The target is a bacterial L-ectoine synthase: MIVISADSLRGTPREASGPGWQSTRLIVKGDGMGYSVHETTVTEGAELHLEYKQHFETNYCFAGEGEVEDVATGEVHPITPGAIYALDRHDKHVLRAIKGDLRLVCVFNPPLVGSETHNAEGSYELT

The starting design is a 76-residue minibinder: LSEMEKIFLKAAEGTGNEELYDLLLDFLEEKGIDLDEDYKNMSKKEAAELMWDAQDEYPDEISDEDFNYFFQYVNQ

The predicted pose of the binder on its target:
Amino acid sequence: MIVISADSLRGTPREASGPGWQSTRLIVKGDGMGYSVHETTVTEGAELHLEYKQHFETNYCFAGEGEVEDVATGEVHPITPGAIYALDRHDKHVLRAIKGDLRLVCVFNPPLVGSETHNAEGSYELT
Amino acid sequence: LSEMEKIFLKAAEGTGNEELYDLLLDFLEEKGIDLDEDYKNMSKKEAAELMWDAQDEYPDEISDEDFNYFFQYVNQ
């Protein structure tokens, strides 16, 4: 049984960040679950251009107001608390935080490996 | 190094992928795209499509995580 809180991971290598985003790894590849789980915050006004070719990603919003744009169709979907969206075709998408910081639970299957492995070995920046 | 080359290099170093900077510069050179005259003037949407194409050319060398970190860093 694994029990872990995002608060317990503050300031540890489980955190990663970049311009307009921060992520905390709650479940990692080494846990053997077959997926990874992350708590991610997108700063209000940030716009992230994303594609995960090697992973399916499912996202649940628990705070903030934003939108996700499907790049292939140009369709824009509002994302508010209680919404879920999944990149079931590895979709190119644009994620925007519009009102307040957008806060998501993100699930990747197969689990993310690069940043997690790199951070454990000091490869990715944690700022 | 130019300002754009410094930004690209620093973003690539942040990934820990030692090949990333050279792979992306080789890709841009192959496409005839100059960092300072062409890439610097691209919209974020245009830059995203170009860099997604770069990852498609090097799928075993550029992970999704490396690319997504790099792209957000360079195009913030």

The site centres on the target's Glu47–Leu50 strand and the following Glu51–His55 loop, flanked by Pro19, Trp21, Lys92 and the loop around Leu112. Binder helices 3 and 4 supply most of the contacts. All structures and outcomes here are computed rather than measured, with binding judged from models of the complex. Each trial modifies the parent sequence, the best design up to that point.

## Trial 1: Pro59→Ile + Asp64→Arg

Binder Pro59 hydrogen-bonds through its backbone to target Gln54, while binder Asp64 lies against target Tyr52–Gln54 and bonds to the backbone of Lys53 and Gln54. The double replacement is a far poorer predicted binder. No reliable binding pose emerges, and the two effects cannot be separated here.

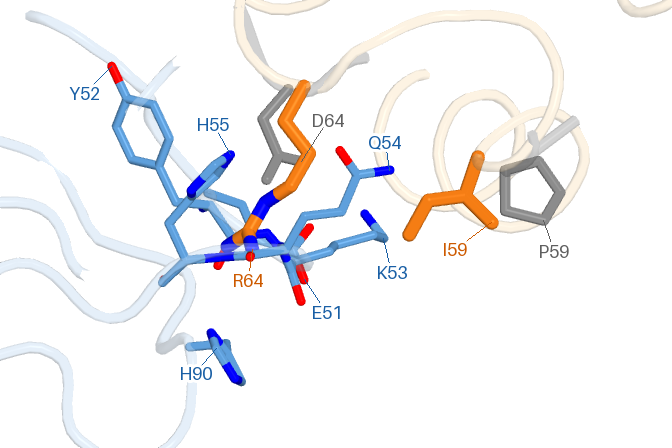
Pro59→Ile + Asp64→Arg overlaid on the parent pose, with old side chains gray, new ones orange and target residues, including Tyr52–Gln54, blue. Only one of the repeated predictions is pictured each time, with dashes for its possible hydrogen bonds; the text counts only contacts that most of the models share.

## Trial 2: Gln72→Phe

Gln72, in binder helix 4, touches target Leu48 and hydrogen-bonds to the backbone of His49. Phenylalanine underperforms in silico. Its placement is uncertain, but a ring without polar atoms cannot keep that bond, which may explain the loss.

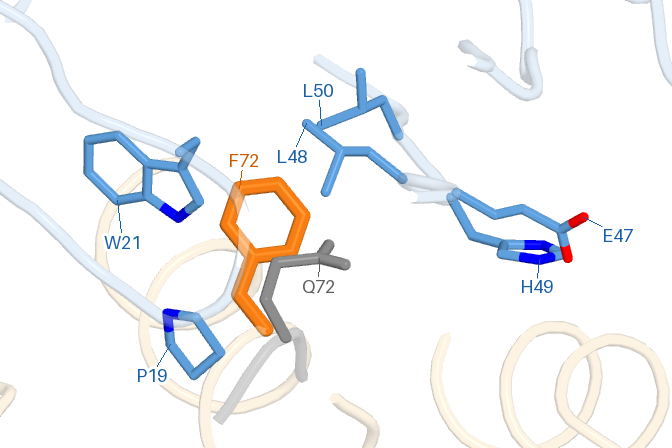
Gln72→Phe beside target Trp21, Leu48 and His49.

## Trial 3: Asp64→Leu

This replacement alters only the helix 4 aspartate that bonds to the target's Lys53–Gln54 backbone. The modelled interface deteriorates sharply, leaving no dependable pose. Leucine resembles aspartate in shape but cannot accept hydrogen bonds from backbone amides, suggesting that the carboxylate matters.

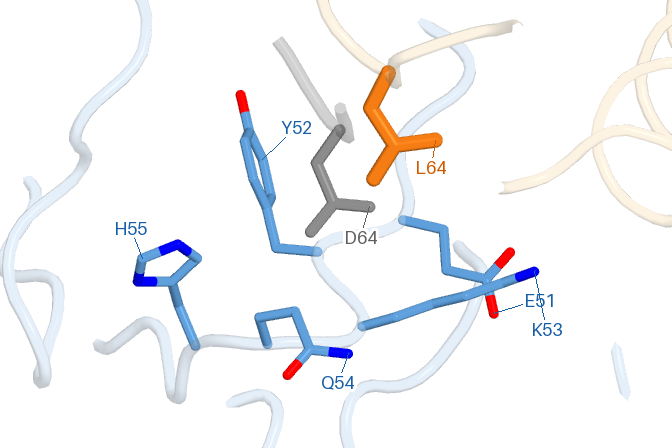
Asp64→Leu at the target's Glu51–His55 loop.

## Trial 4: Gly16→Thr

Gly16 sits in the binder loop after helix 1 and has no persistent target contact. Threonine is predicted to be strongly deleterious, and the binder's position becomes uncertain. Contacts do not explain this; the loop may need a conformation that only glycine readily adopts.

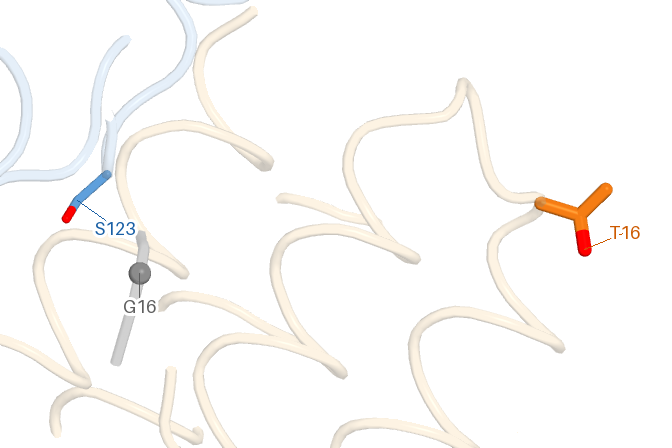
Gly16→Thr overlaid on the parent pose near target Ser123.

## Trial 5: Gln55→Trp + Glu65→Ser

Gln55, in binder helix 3, hydrogen-bonds to target Lys53. Glu65, in helix 4, touches target Leu112 and bonds to Ser115 and the Val113–Gly114 backbone. The variant is a poorer predicted binder, with no well-defined pose. Either the bulky tryptophan or the short serine could disrupt those polar contacts.

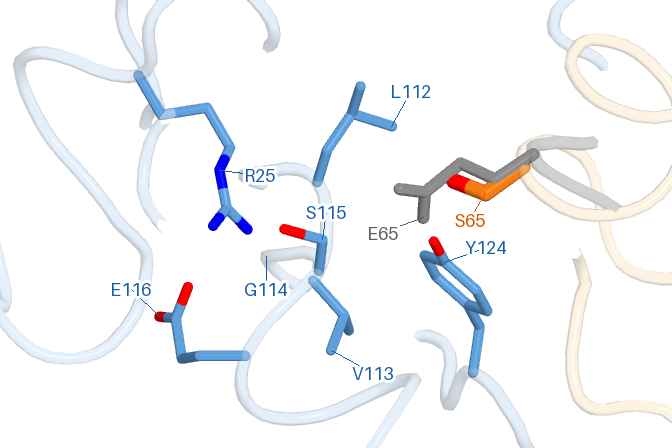
Glu65→Ser beside target Leu112–Glu116.

## Trial 6: Gly14→Phe + Asp64→Trp

Gly14, in binder helix 1, grazes target Ser123 and Tyr124, while binder Asp64 holds the target's Lys53–Gln54 backbone. Together the replacements are predicted to be severely damaging. The binder cannot be placed reliably; losing the carboxylate may be enough, so the effect of Phe14 is unknown.

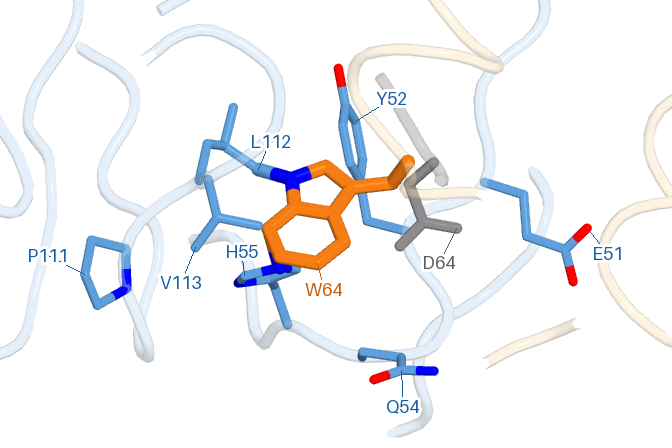
Asp64→Trp among target Tyr52, Gln54, His55 and Leu112.

## Trial 7: Asp64→His + Glu65→Ile

These adjacent binder carboxylates bond to separate target loops, at Lys53–Gln54 and Val113–Ser115. The variant underperforms greatly in silico and has no convincing pose. Removing both acids probably loosens this end of helix 4, although their shares are unresolved.

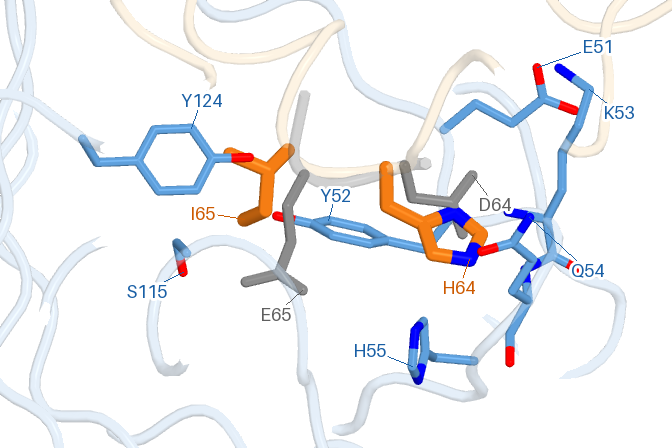
Asp64→His + Glu65→Ile overlaid on the parent pose near target Lys53, Gln54 and Ser115.

## Trial 8: Phe71→Leu

Phe71, in binder helix 4, rests against target His49. Leucine is predicted to be about neutral, and the parent sequence stays unchanged. Leu71 still meets His49, so an aromatic ring seems unnecessary. Binder Gln72 gains contact with target Leu50, while binder Lys44 and Tyr69 lose their respective links to target Glu47 and Tyr124.

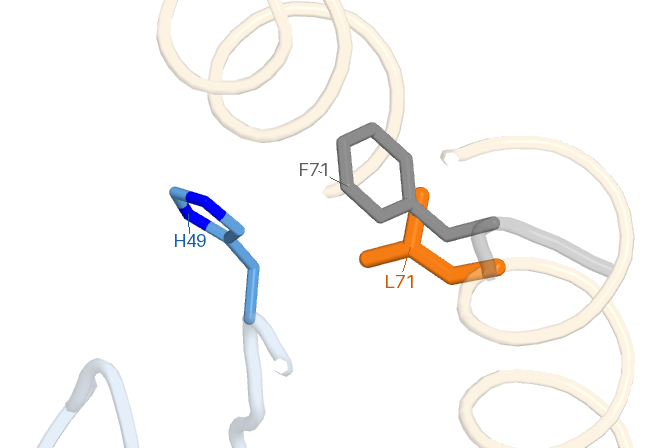
Phe71→Leu against target His49.

## Trial 9: Lys44→Gln

Lys44, in binder helix 3, touches target His49 and hydrogen-bonds to the Glu47 backbone. With glutamine, the design is a much poorer predicted binder. No trustworthy pose remains to inspect, but lysine's reach or its positive charge near Glu47 may be important.

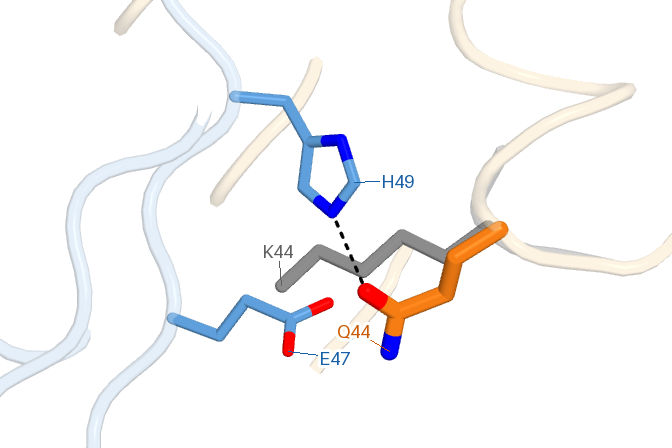
Lys44→Gln beside target Glu47 and His49.

## Trial 10: Ala48→Tyr + Asp64→Val

Ala48, in binder helix 3, sits against target His49, and binder Asp64 engages target Tyr52–Gln54. The modelled interface deteriorates severely, and the pose is unresolved. Valine cannot make aspartate's side-chain hydrogen bonds; tyrosine might also crowd His49, but its effect is not isolated.

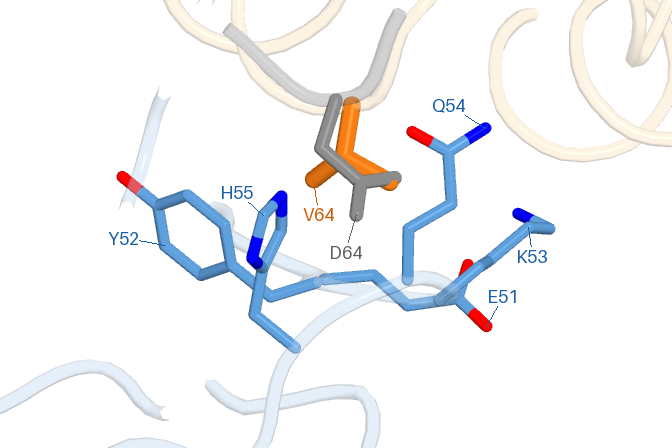
Asp64→Val overlaid on the parent pose at target Glu51–His55.

## Trial 11: Pro59→Glu + Phe71→Leu

Pro59, in binder helix 3, offers target Gln54 a backbone hydrogen bond, and binder Phe71 contacts target His49. The pair is predicted to be beneficial, and both replacements enter the parent sequence.

Glu59 forms a salt bridge with target Lys53, while Leu71 keeps the His49 contact. Binder Gln55 gains a bond to the target's Glu51 backbone, and binder Tyr73 reaches target Pro19. Against this, binder Asp56 approaches the like-charged Glu51, and binder Lys44 loses its bond to target Glu47. Because Leu71 alone appears neutral, the gain probably comes from Glu59 and its charge pairing.

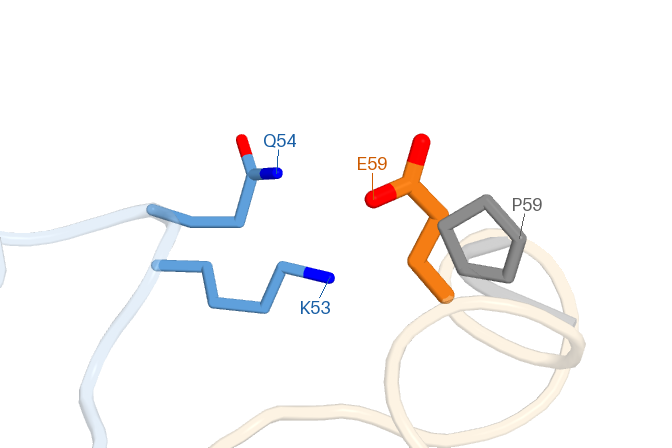
Pro59→Glu beside target Lys53 and Gln54.

## Trial 12: Val74→Thr

Val74, in binder helix 4, makes no lasting contact with the target. The threonine variant outperforms the parent sequence in silico and is carried forward. Thr74 also stays clear of the target, but binder Gln72 now touches target Trp21 and bonds to it through its own backbone, and binder Tyr73 meets target Gly18. The salt bridge from binder Glu49 to target Lys92 disappears. The benefit seems indirect, perhaps a small shift of helix 4.

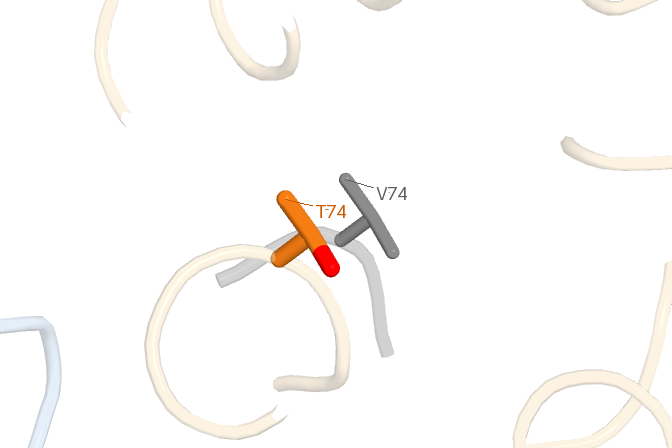
Val74→Thr, with no target residue near enough to draw.

## Trial 13: Asp64→Glu

Binder Asp64 now nestles against target Tyr52–His55, still bonding to the Lys53–Gln54 backbone. Lengthening it by one methylene is predicted to be highly damaging. Glu64 keeps those bonds but loses His55. Binder Trp52 parts from target Val71, and binder Gln55 loses its bond to target Glu51 and its packing against Lys53, although binder Glu65 gains contact with target Val113. The longer side chain probably displaces helix 3, so charge alone seems insufficient.

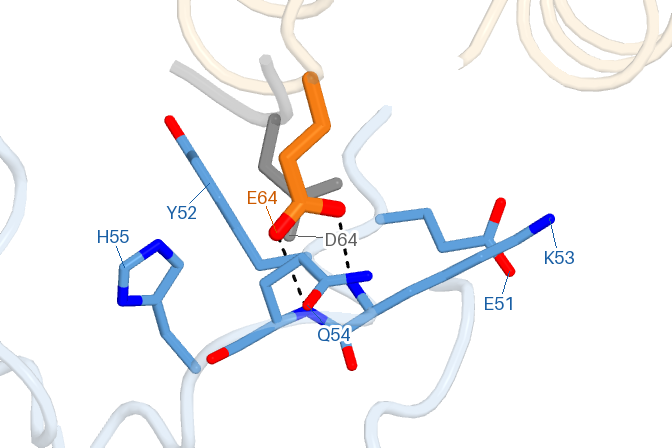
Asp64→Glu at target Glu51–His55.

## Trial 14: Lys44→Arg + Gln72→Val

Binder Lys44 now only brushes target Glu47 and His49, whereas binder Gln72 contacts target Trp21, Leu48 and Leu50. The variant is a far poorer predicted binder, without a settled pose. Valine is nonpolar and ill suited to helices, and arginine is bulkier than lysine; either could be responsible.

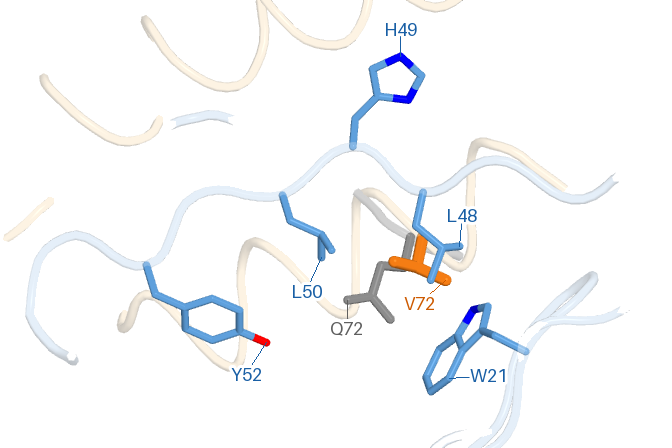
Gln72→Val overlaid on the parent pose near target Trp21 and Leu48–Leu50.

## Trial 15: Leu71→Tyr

Binder Leu71 leans on target His49. Tyrosine underperforms by a wide margin in silico, and its contacts cannot be assigned. Since both phenylalanine and leucine fit here earlier, the hydroxyl is the likely problem, through crowding or burial without a partner.

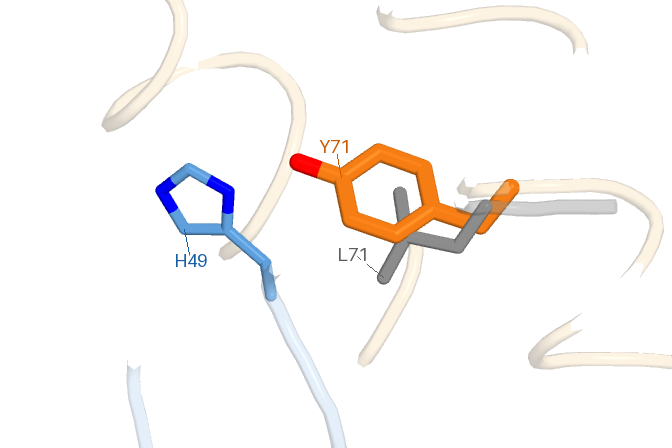
Leu71→Tyr beside target His49.

## Trial 16: Gly16→Asp

Binder Gly16 now lightly contacts target Thr117 and His118. With aspartate, the modelled interface deteriorates markedly. Asp16 lies against His118, but binder Tyr73 leaves target Gly18. Binder Gln72 trades its bond to target Trp21 for one to the His49 backbone and loses contact with Leu50. As with threonine, a side chain here may distort the binder loop.

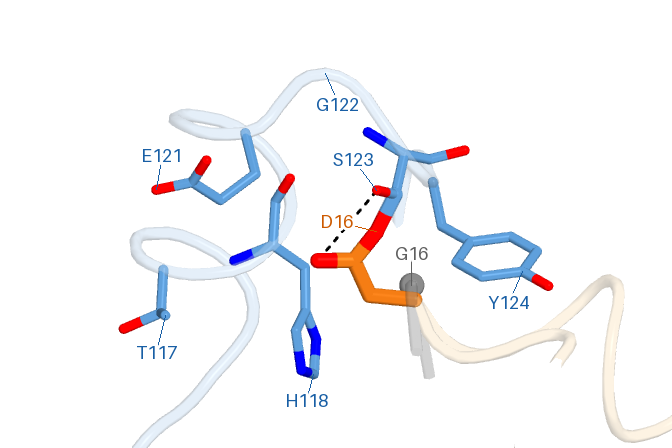
Gly16→Asp near target Thr117, His118 and Tyr124.

## Trial 17: Gln72→Asn

Binder Gln72 touches target Trp21, Leu48 and Leu50, with its backbone bonded to Trp21. The shorter amide is predicted to be advantageous and joins the parent sequence.

Asn72 keeps the Leu48 contact and bonds to the target's His49 backbone, giving up Trp21 and Leu50. Binder Glu59 adds packing against target Lys53, while binder Glu65, Tyr73 and Gln76 lose links to target Gly114, Gly18 and Glu47, respectively. A less flexible amide may hold the strand more favorably, outweighing these losses.

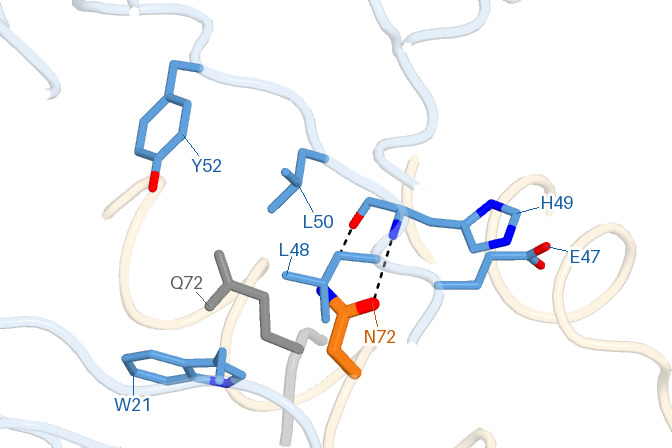
Gln72→Asn beside target Trp21 and Glu47–Leu50.

## Trial 18: Tyr73→Trp

Tyr73, in binder helix 4, lies against target Pro19. Tryptophan gives a poorer predicted binder and is not retained. The larger ring still meets Pro19, so the contacts leave the decline unexplained.

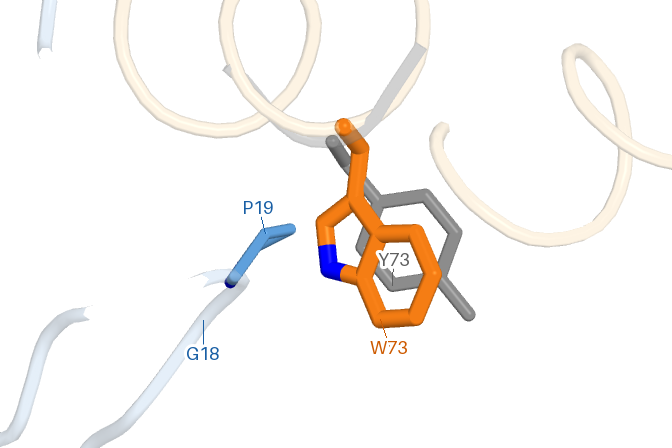
Tyr73→Trp beside target Gly18 and Pro19.

## The final design

The best design combines Pro59→Glu + Phe71→Leu + Gln72→Asn + Val74→Thr. It is a far better predicted binder than the starting design, and its interface is modelled with confidence.

Its sequence is: LSEMEKIFLKAAEGTGNEELYDLLLDFLEEKGIDLDEDYKNMSKKEAAELMWDAQDEYEDEISDEDFNYFLNYTNQ

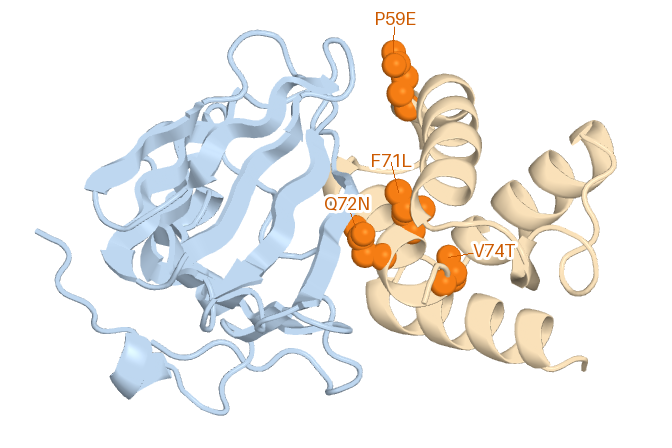
The final complex, with the target pale blue, the binder pale orange and side chains that differ from the start as orange spheres.

## What this target wants from a binder

The predictions favor short polar side chains that bond to the target's backbone: binder Asp64 at Lys53–Gln54 and binder Asn72 at His49, with the unvaried Asn68 at Glu51 between them. They also favor acids around target Lys53, supplied by binder Asp56 and Glu59.

Target His49 is surrounded by binder Lys44, Ala48, Trp52 and position 71, where leucine or phenylalanine serves. Trp52 also reaches target Leu50, Glu51, Val71 and Lys92, though no trial tests it. At target Pro19, the models prefer tyrosine to tryptophan in binder position 73. Away from direct contact, they favor binder Gly16 and Thr74.

On the binder, the predictions argue most consistently against replacing Asp64, even with glutamate. They also disfavor threonine or aspartate at 16, glutamine at 44, tyrosine at 71 and phenylalanine at 72. Overall, they reward polar groups of suitable length and charge rather than added bulk.